Student: What kind of surface does this minibinder cover on its target, aspartate 1-decarboxylase from unclassified Gammaproteobacteria?

Target: MFITVLKSKLHRVKVTSTNPDYDGSCGIDLNWMEELGIKEFEQVHIYNITNGNRFITYAFSEEKGKKEISLNGAAAHKAKAGDLVIICSYMICDKDDKFVQPKIIKINN

Starting binder: SNEELEAEAADMAEMFEQMGMDAETMIRMLRRRIRKLTRYINNPDLSEETKKIYRRQRRFAILMLEYFLELAGLELTEEEEEELAEDAHH

Tutor: It covers an aromatic patch on the target's strands, F41, Y58 and F60, and an acidic border that includes D23, E40, E62 and E63. Three binder helices supply the contacts. All the structures and binding effects we discuss are computed, not measured. Each design is compared with its parent, the best design up to that point.

Student: What does T50→Q do in the binder's third helix?

Tutor: It comes out behind in the prediction. Threonine rests against target K64, whereas glutamine has no well-defined placement. The longer, more flexible side chain may give up that contact without replacing it.

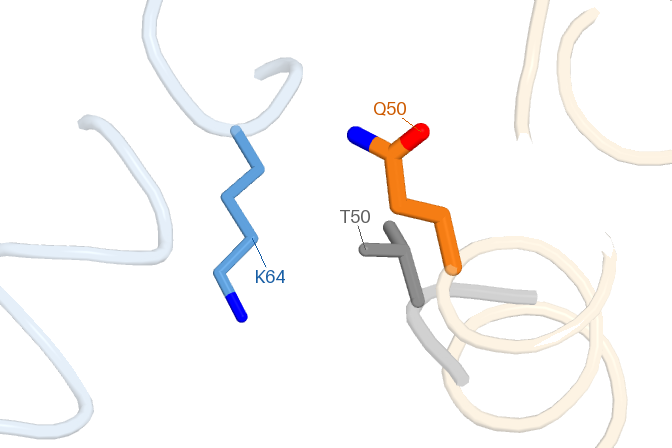
T50→Q near target K64, with the old side chain gray, the new one orange and target residues blue. Only one of the repeated predictions is pictured each time, with dashes for its possible hydrogen bonds; the text counts only contacts that most of the models share.

Student: And E8→W, in the first helix?

Tutor: Predicted affinity falls. Neither glutamate nor tryptophan keeps a lasting contact with the target. Binder Q57 gains a hydrogen bond to target E40, so the contacts don't explain the loss.

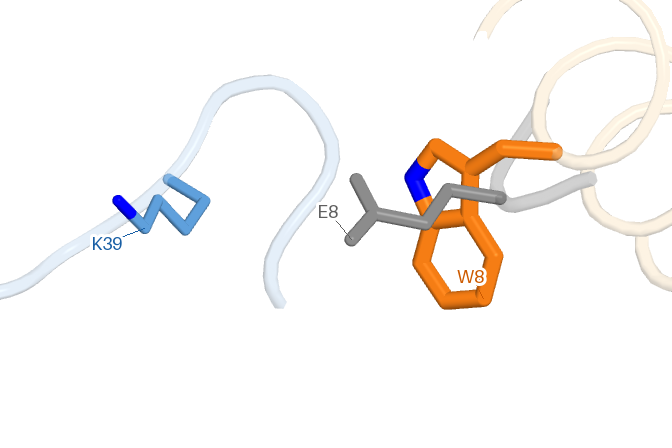
E8→W, shown with target K39.

Student: What about E8→D?

Tutor: That is predicted to be harmless, with no gain either, so E8 stays. Aspartate also makes no consistent target contact, and it probably changes little because it keeps the negative charge.

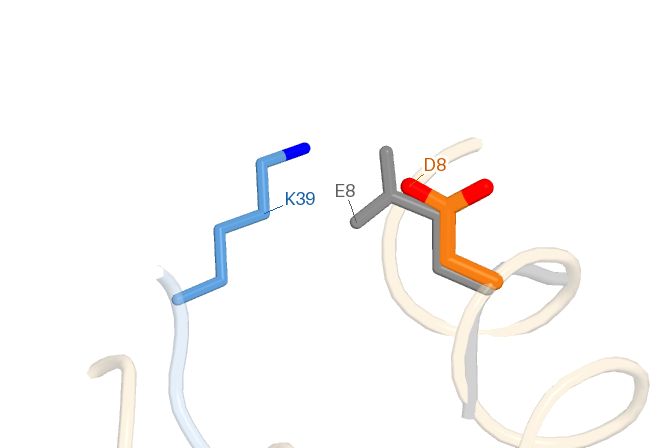
E8→D, shown with target K39.

Student: How does M29→K fare in the second helix?

Tutor: It comes out about level with the parent and isn't kept. Methionine lies against target D23 and F60, while lysine touches only D23. A positive charge near that aspartate may offset the lost aromatic contact, although no salt bridge appears.

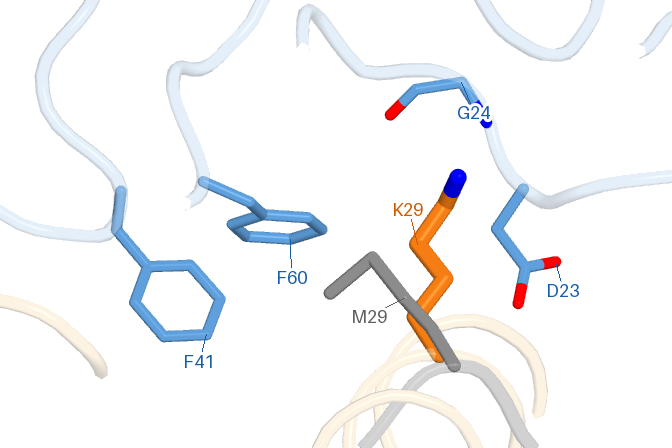
M29→K among target D23, G24, F41 and F60.

Student: Further along that helix, what happens with Y40→F?

Tutor: The modelled interface improves, and this design becomes the parent. Tyrosine packs against target E62 and E63, hydrogen bonding to E62 and the backbone of E63. Phenylalanine keeps the packing without those bonds. The ring seems to be the useful part, and the hydroxyl's bonds may not repay the cost of taking it out of water.

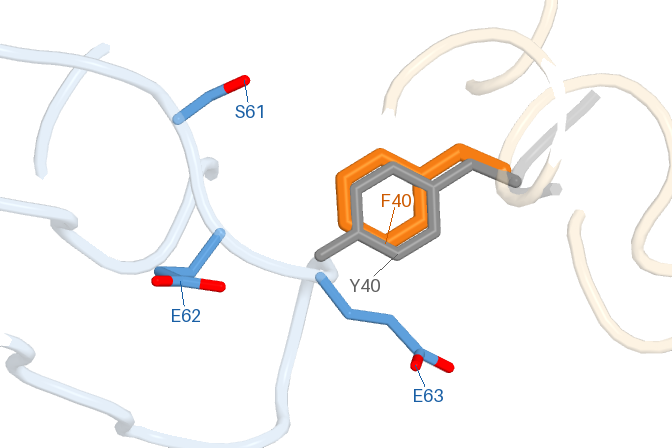
Y40→F beside target S61, E62 and E63.

Student: What does A61→H do in the third helix?

Tutor: It is predicted to impair binding. Alanine only grazes target F41. Histidine presses against target E40 and F41, but binder R33 loses a hydrogen bond to target S61. The added bulk may disturb the neighbouring polar contacts.

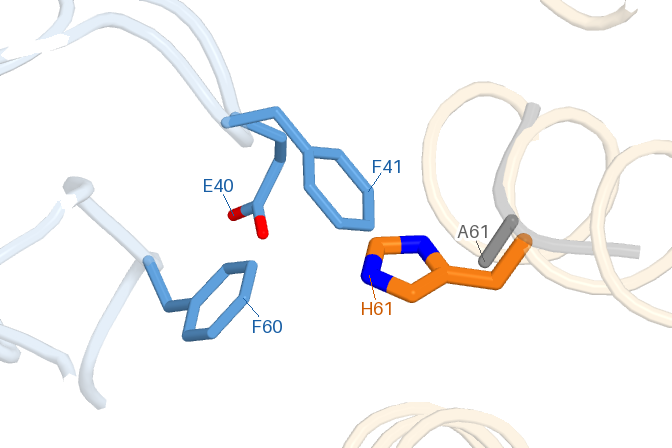
A61→H with target E40, F41 and F60.

Student: And Q57→M, one turn away?

Tutor: This design falls behind the parent in the prediction. Glutamine sits against target E40 and hydrogen bonds to target S61. Methionine touches both but drops the bond, which suggests that packing alone is a poor substitute here. Binder R32 picks up contact with target Y22, without rescuing the design.

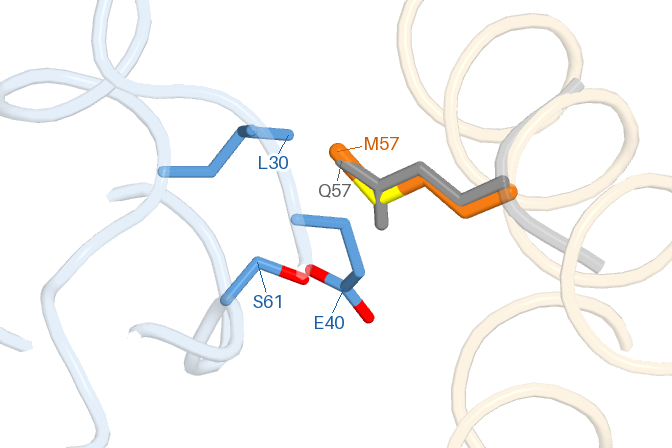
Q57→M with target L30, E40 and S61.

Student: Back in the first helix, what about F16→I?

Tutor: Predicted affinity falls sharply. Phenylalanine nestles against target F41 and Y58, while isoleucine holds no stable target contact, and binder R32 touching target Y22 doesn't compensate. Isoleucine is hydrophobic too, but its shorter, branched shape probably cannot reach across the aromatic patch.

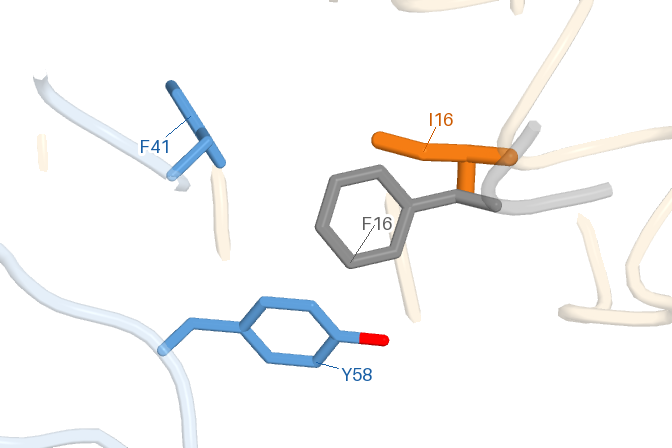
F16→I facing target F41 and Y58.

Student: What comes of T25→S in the second helix?

Tutor: Predicted binding is essentially unchanged, and threonine stays. Neither side chain engages the target steadily, so the methyl group seems to matter little. Elsewhere, binder M29 and R32 gain contacts with target Y58 and Y22 respectively, to no evident benefit.

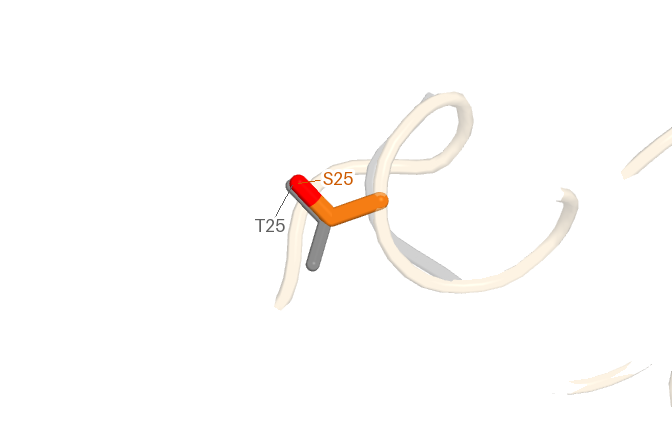
T25→S, with no target residue close enough to be drawn.

Student: And L46→I, in a binder loop?

Tutor: The substitution is predicted to be harmless, but it isn't carried forward. Both isomers lean on target E63, so this contact apparently tolerates either branching pattern.

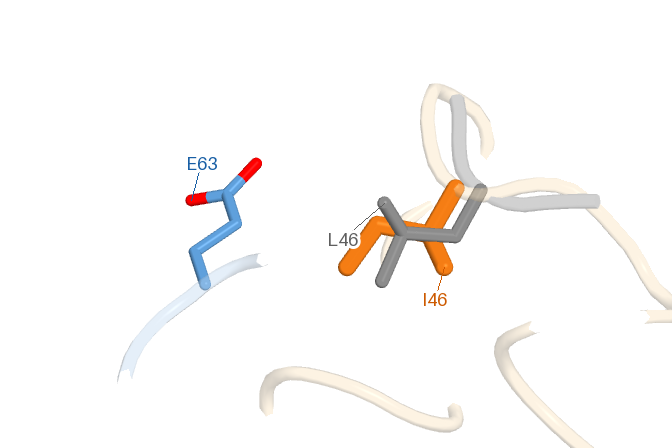
L46→I next to target E63.

Student: How does M29→R compare with the parent?

Tutor: It is predicted to be harmful. Like lysine, arginine keeps the contact with target D23, loses target F60 and forms no salt bridge. Since lysine comes out level, the lost contact cannot be the whole explanation. Perhaps the broader guanidinium group fits less easily.

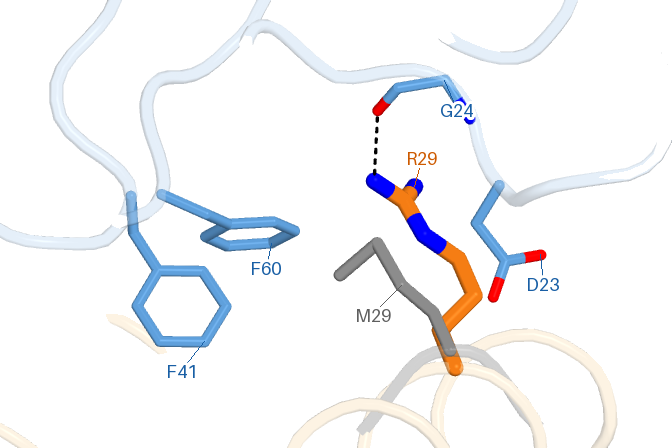
M29→R among target D23, G24, F41 and F60.

Student: What does Q57→H do?

Tutor: The modelled interface deteriorates. Histidine retains glutamine's packing against target E40 and its hydrogen bond to target S61, and adds a bond to E40, while binder R32 meets target Y22. These contacts don't account for the result. Possibly the rigid ring bonds with poorer geometry than a flexible amide.

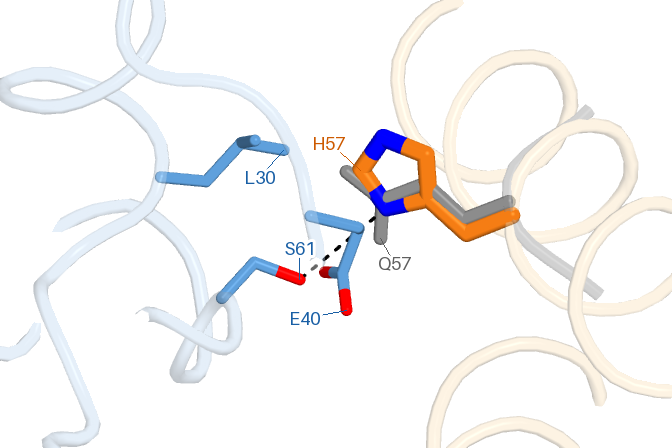
Q57→H with target L30, E40 and S61.

Student: And F16→Y?

Tutor: It comes out behind in the prediction, though less severely than isoleucine. Tyrosine preserves the packing against target F41 and Y58 and adds a hydrogen bond to the backbone of F41. Keeping the ring probably limits the damage, while the hydroxyl may be costly to bury or may shift the ring.

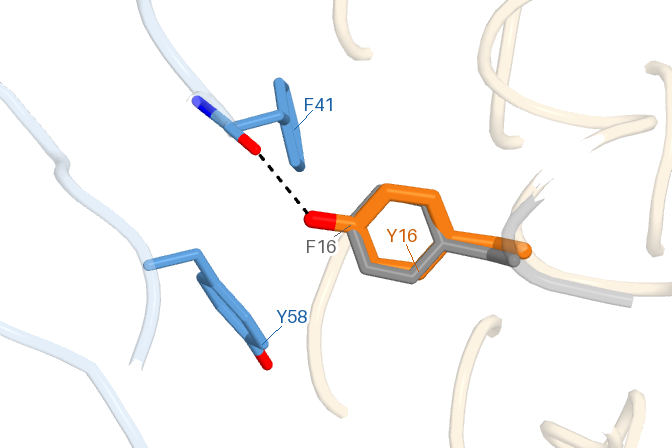
F16→Y facing target F41 and Y58.

Student: What happens with I53→K in the third helix?

Tutor: Predicted affinity drops. Isoleucine makes a hydrophobic contact with target L30. Lysine trades that for packing and a salt bridge with target E34, and brings its charge close to target K64. The lost contact and the repulsion probably outweigh the bridge. Binder R32 again touches target Y22.

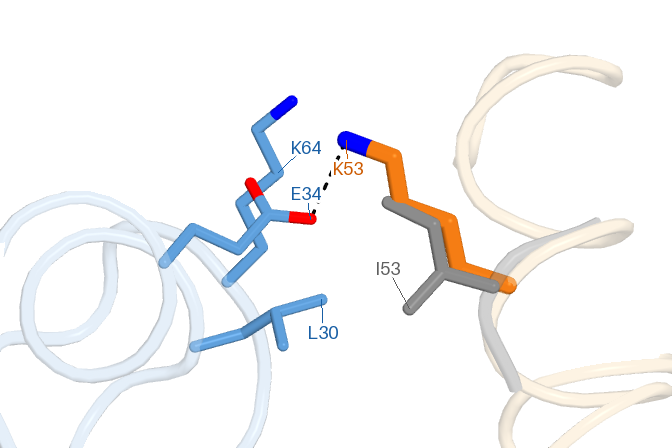
I53→K with target L30, E34 and K64.

Student: What about R33→H in the second helix?

Tutor: Predicted affinity rises, making this the new parent. Arginine forms a salt bridge with target E40, lies against target F60, and hydrogen bonds to the side chain and backbone of target S61. Histidine keeps the F60 contact and both packs against and hydrogen bonds to E40, giving up the bridge and the S61 bonds.

Meanwhile, binder K36 takes up a bond to the backbone of target S61, and binder T25 and R32 gain contacts with target D23 and Y22 respectively. The compact ring may let the helix settle more snugly. The Y22 contact alone is unlikely to be the cause, since it also appears in designs that fall behind.

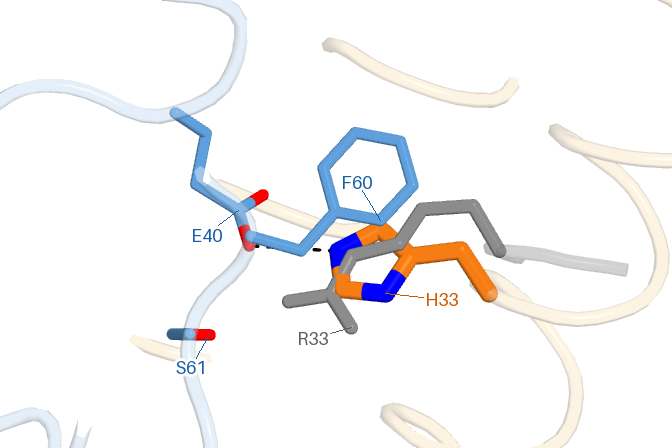
R33→H beside target E40, F60 and S61.

Student: With H33 in the binder, how does Q57→H fare?

Tutor: It is again predicted to impair binding, so glutamine stays. Both side chains touch target E40 and hydrogen bond to target S61, but with H57 present, binder H33 loses its packing against E40. The rings may compete for room, though that cannot explain the earlier loss alongside R33.

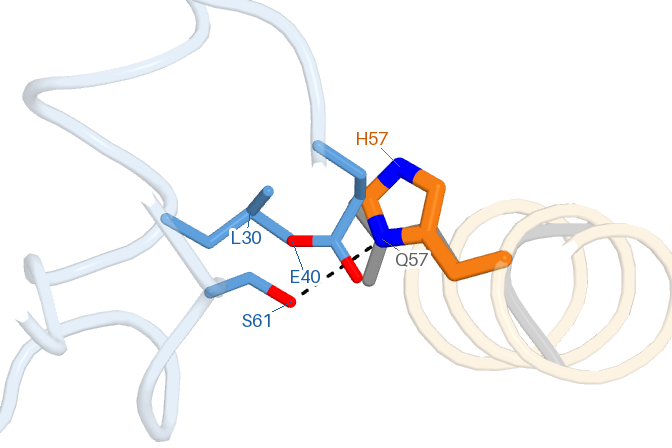
Q57→H in the H33 binder, with target L30, E40 and S61.

Student: Which design is best overall?

Tutor: The one carrying Y40→F and R33→H. It comes out far ahead of the starting binder in the prediction, and its interface is modelled with confidence.

Final binder: SNEELEAEAADMAEMFEQMGMDAETMIRMLRRHIRKLTRFINNPDLSEETKKIYRRQRRFAILMLEYFLELAGLELTEEEEEELAEDAHH

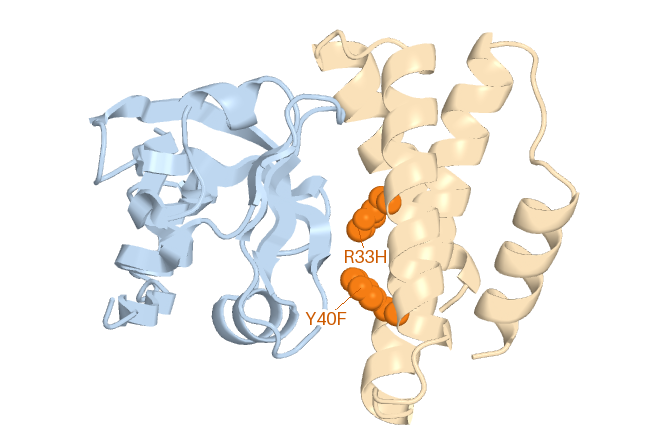
The final complex, with the target pale blue, the binder pale orange and the substituted side chains H33 and F40 as orange spheres.

Student: So what does this target want from a binder?

Tutor: The predictions favor hydrophobic cover for the aromatic patch. Phenylalanine suits binder position 16, spanning target F41 and Y58. Binder M12, L30, F60 and M64 also surround target F41, and binder M19 meets target Y58, though these positions are untested. Binder M29 reaches target F60, and the nonpolar I53 suits target L30.

Along the acidic border, they favor histidine at binder position 33, phenylalanine at 40 and glutamine at 57. Binder R28 and K36, also untested, supply salt bridges to target D23 and E62, while binder Y54 bonds to the target backbone. Conservative substitutions at binder positions 8, 25 and 46 make little predicted difference.

In the binder, the predictions disfavor losing the ring at 16, ring hydroxyls at 16 or 40, arginine at 29, lysine at 53, methionine or histidine at 57, and the larger side chains tried at 8, 50 and 61. On this surface, they appear to reward a well-fitting side chain more than an extra hydrogen bond or salt bridge.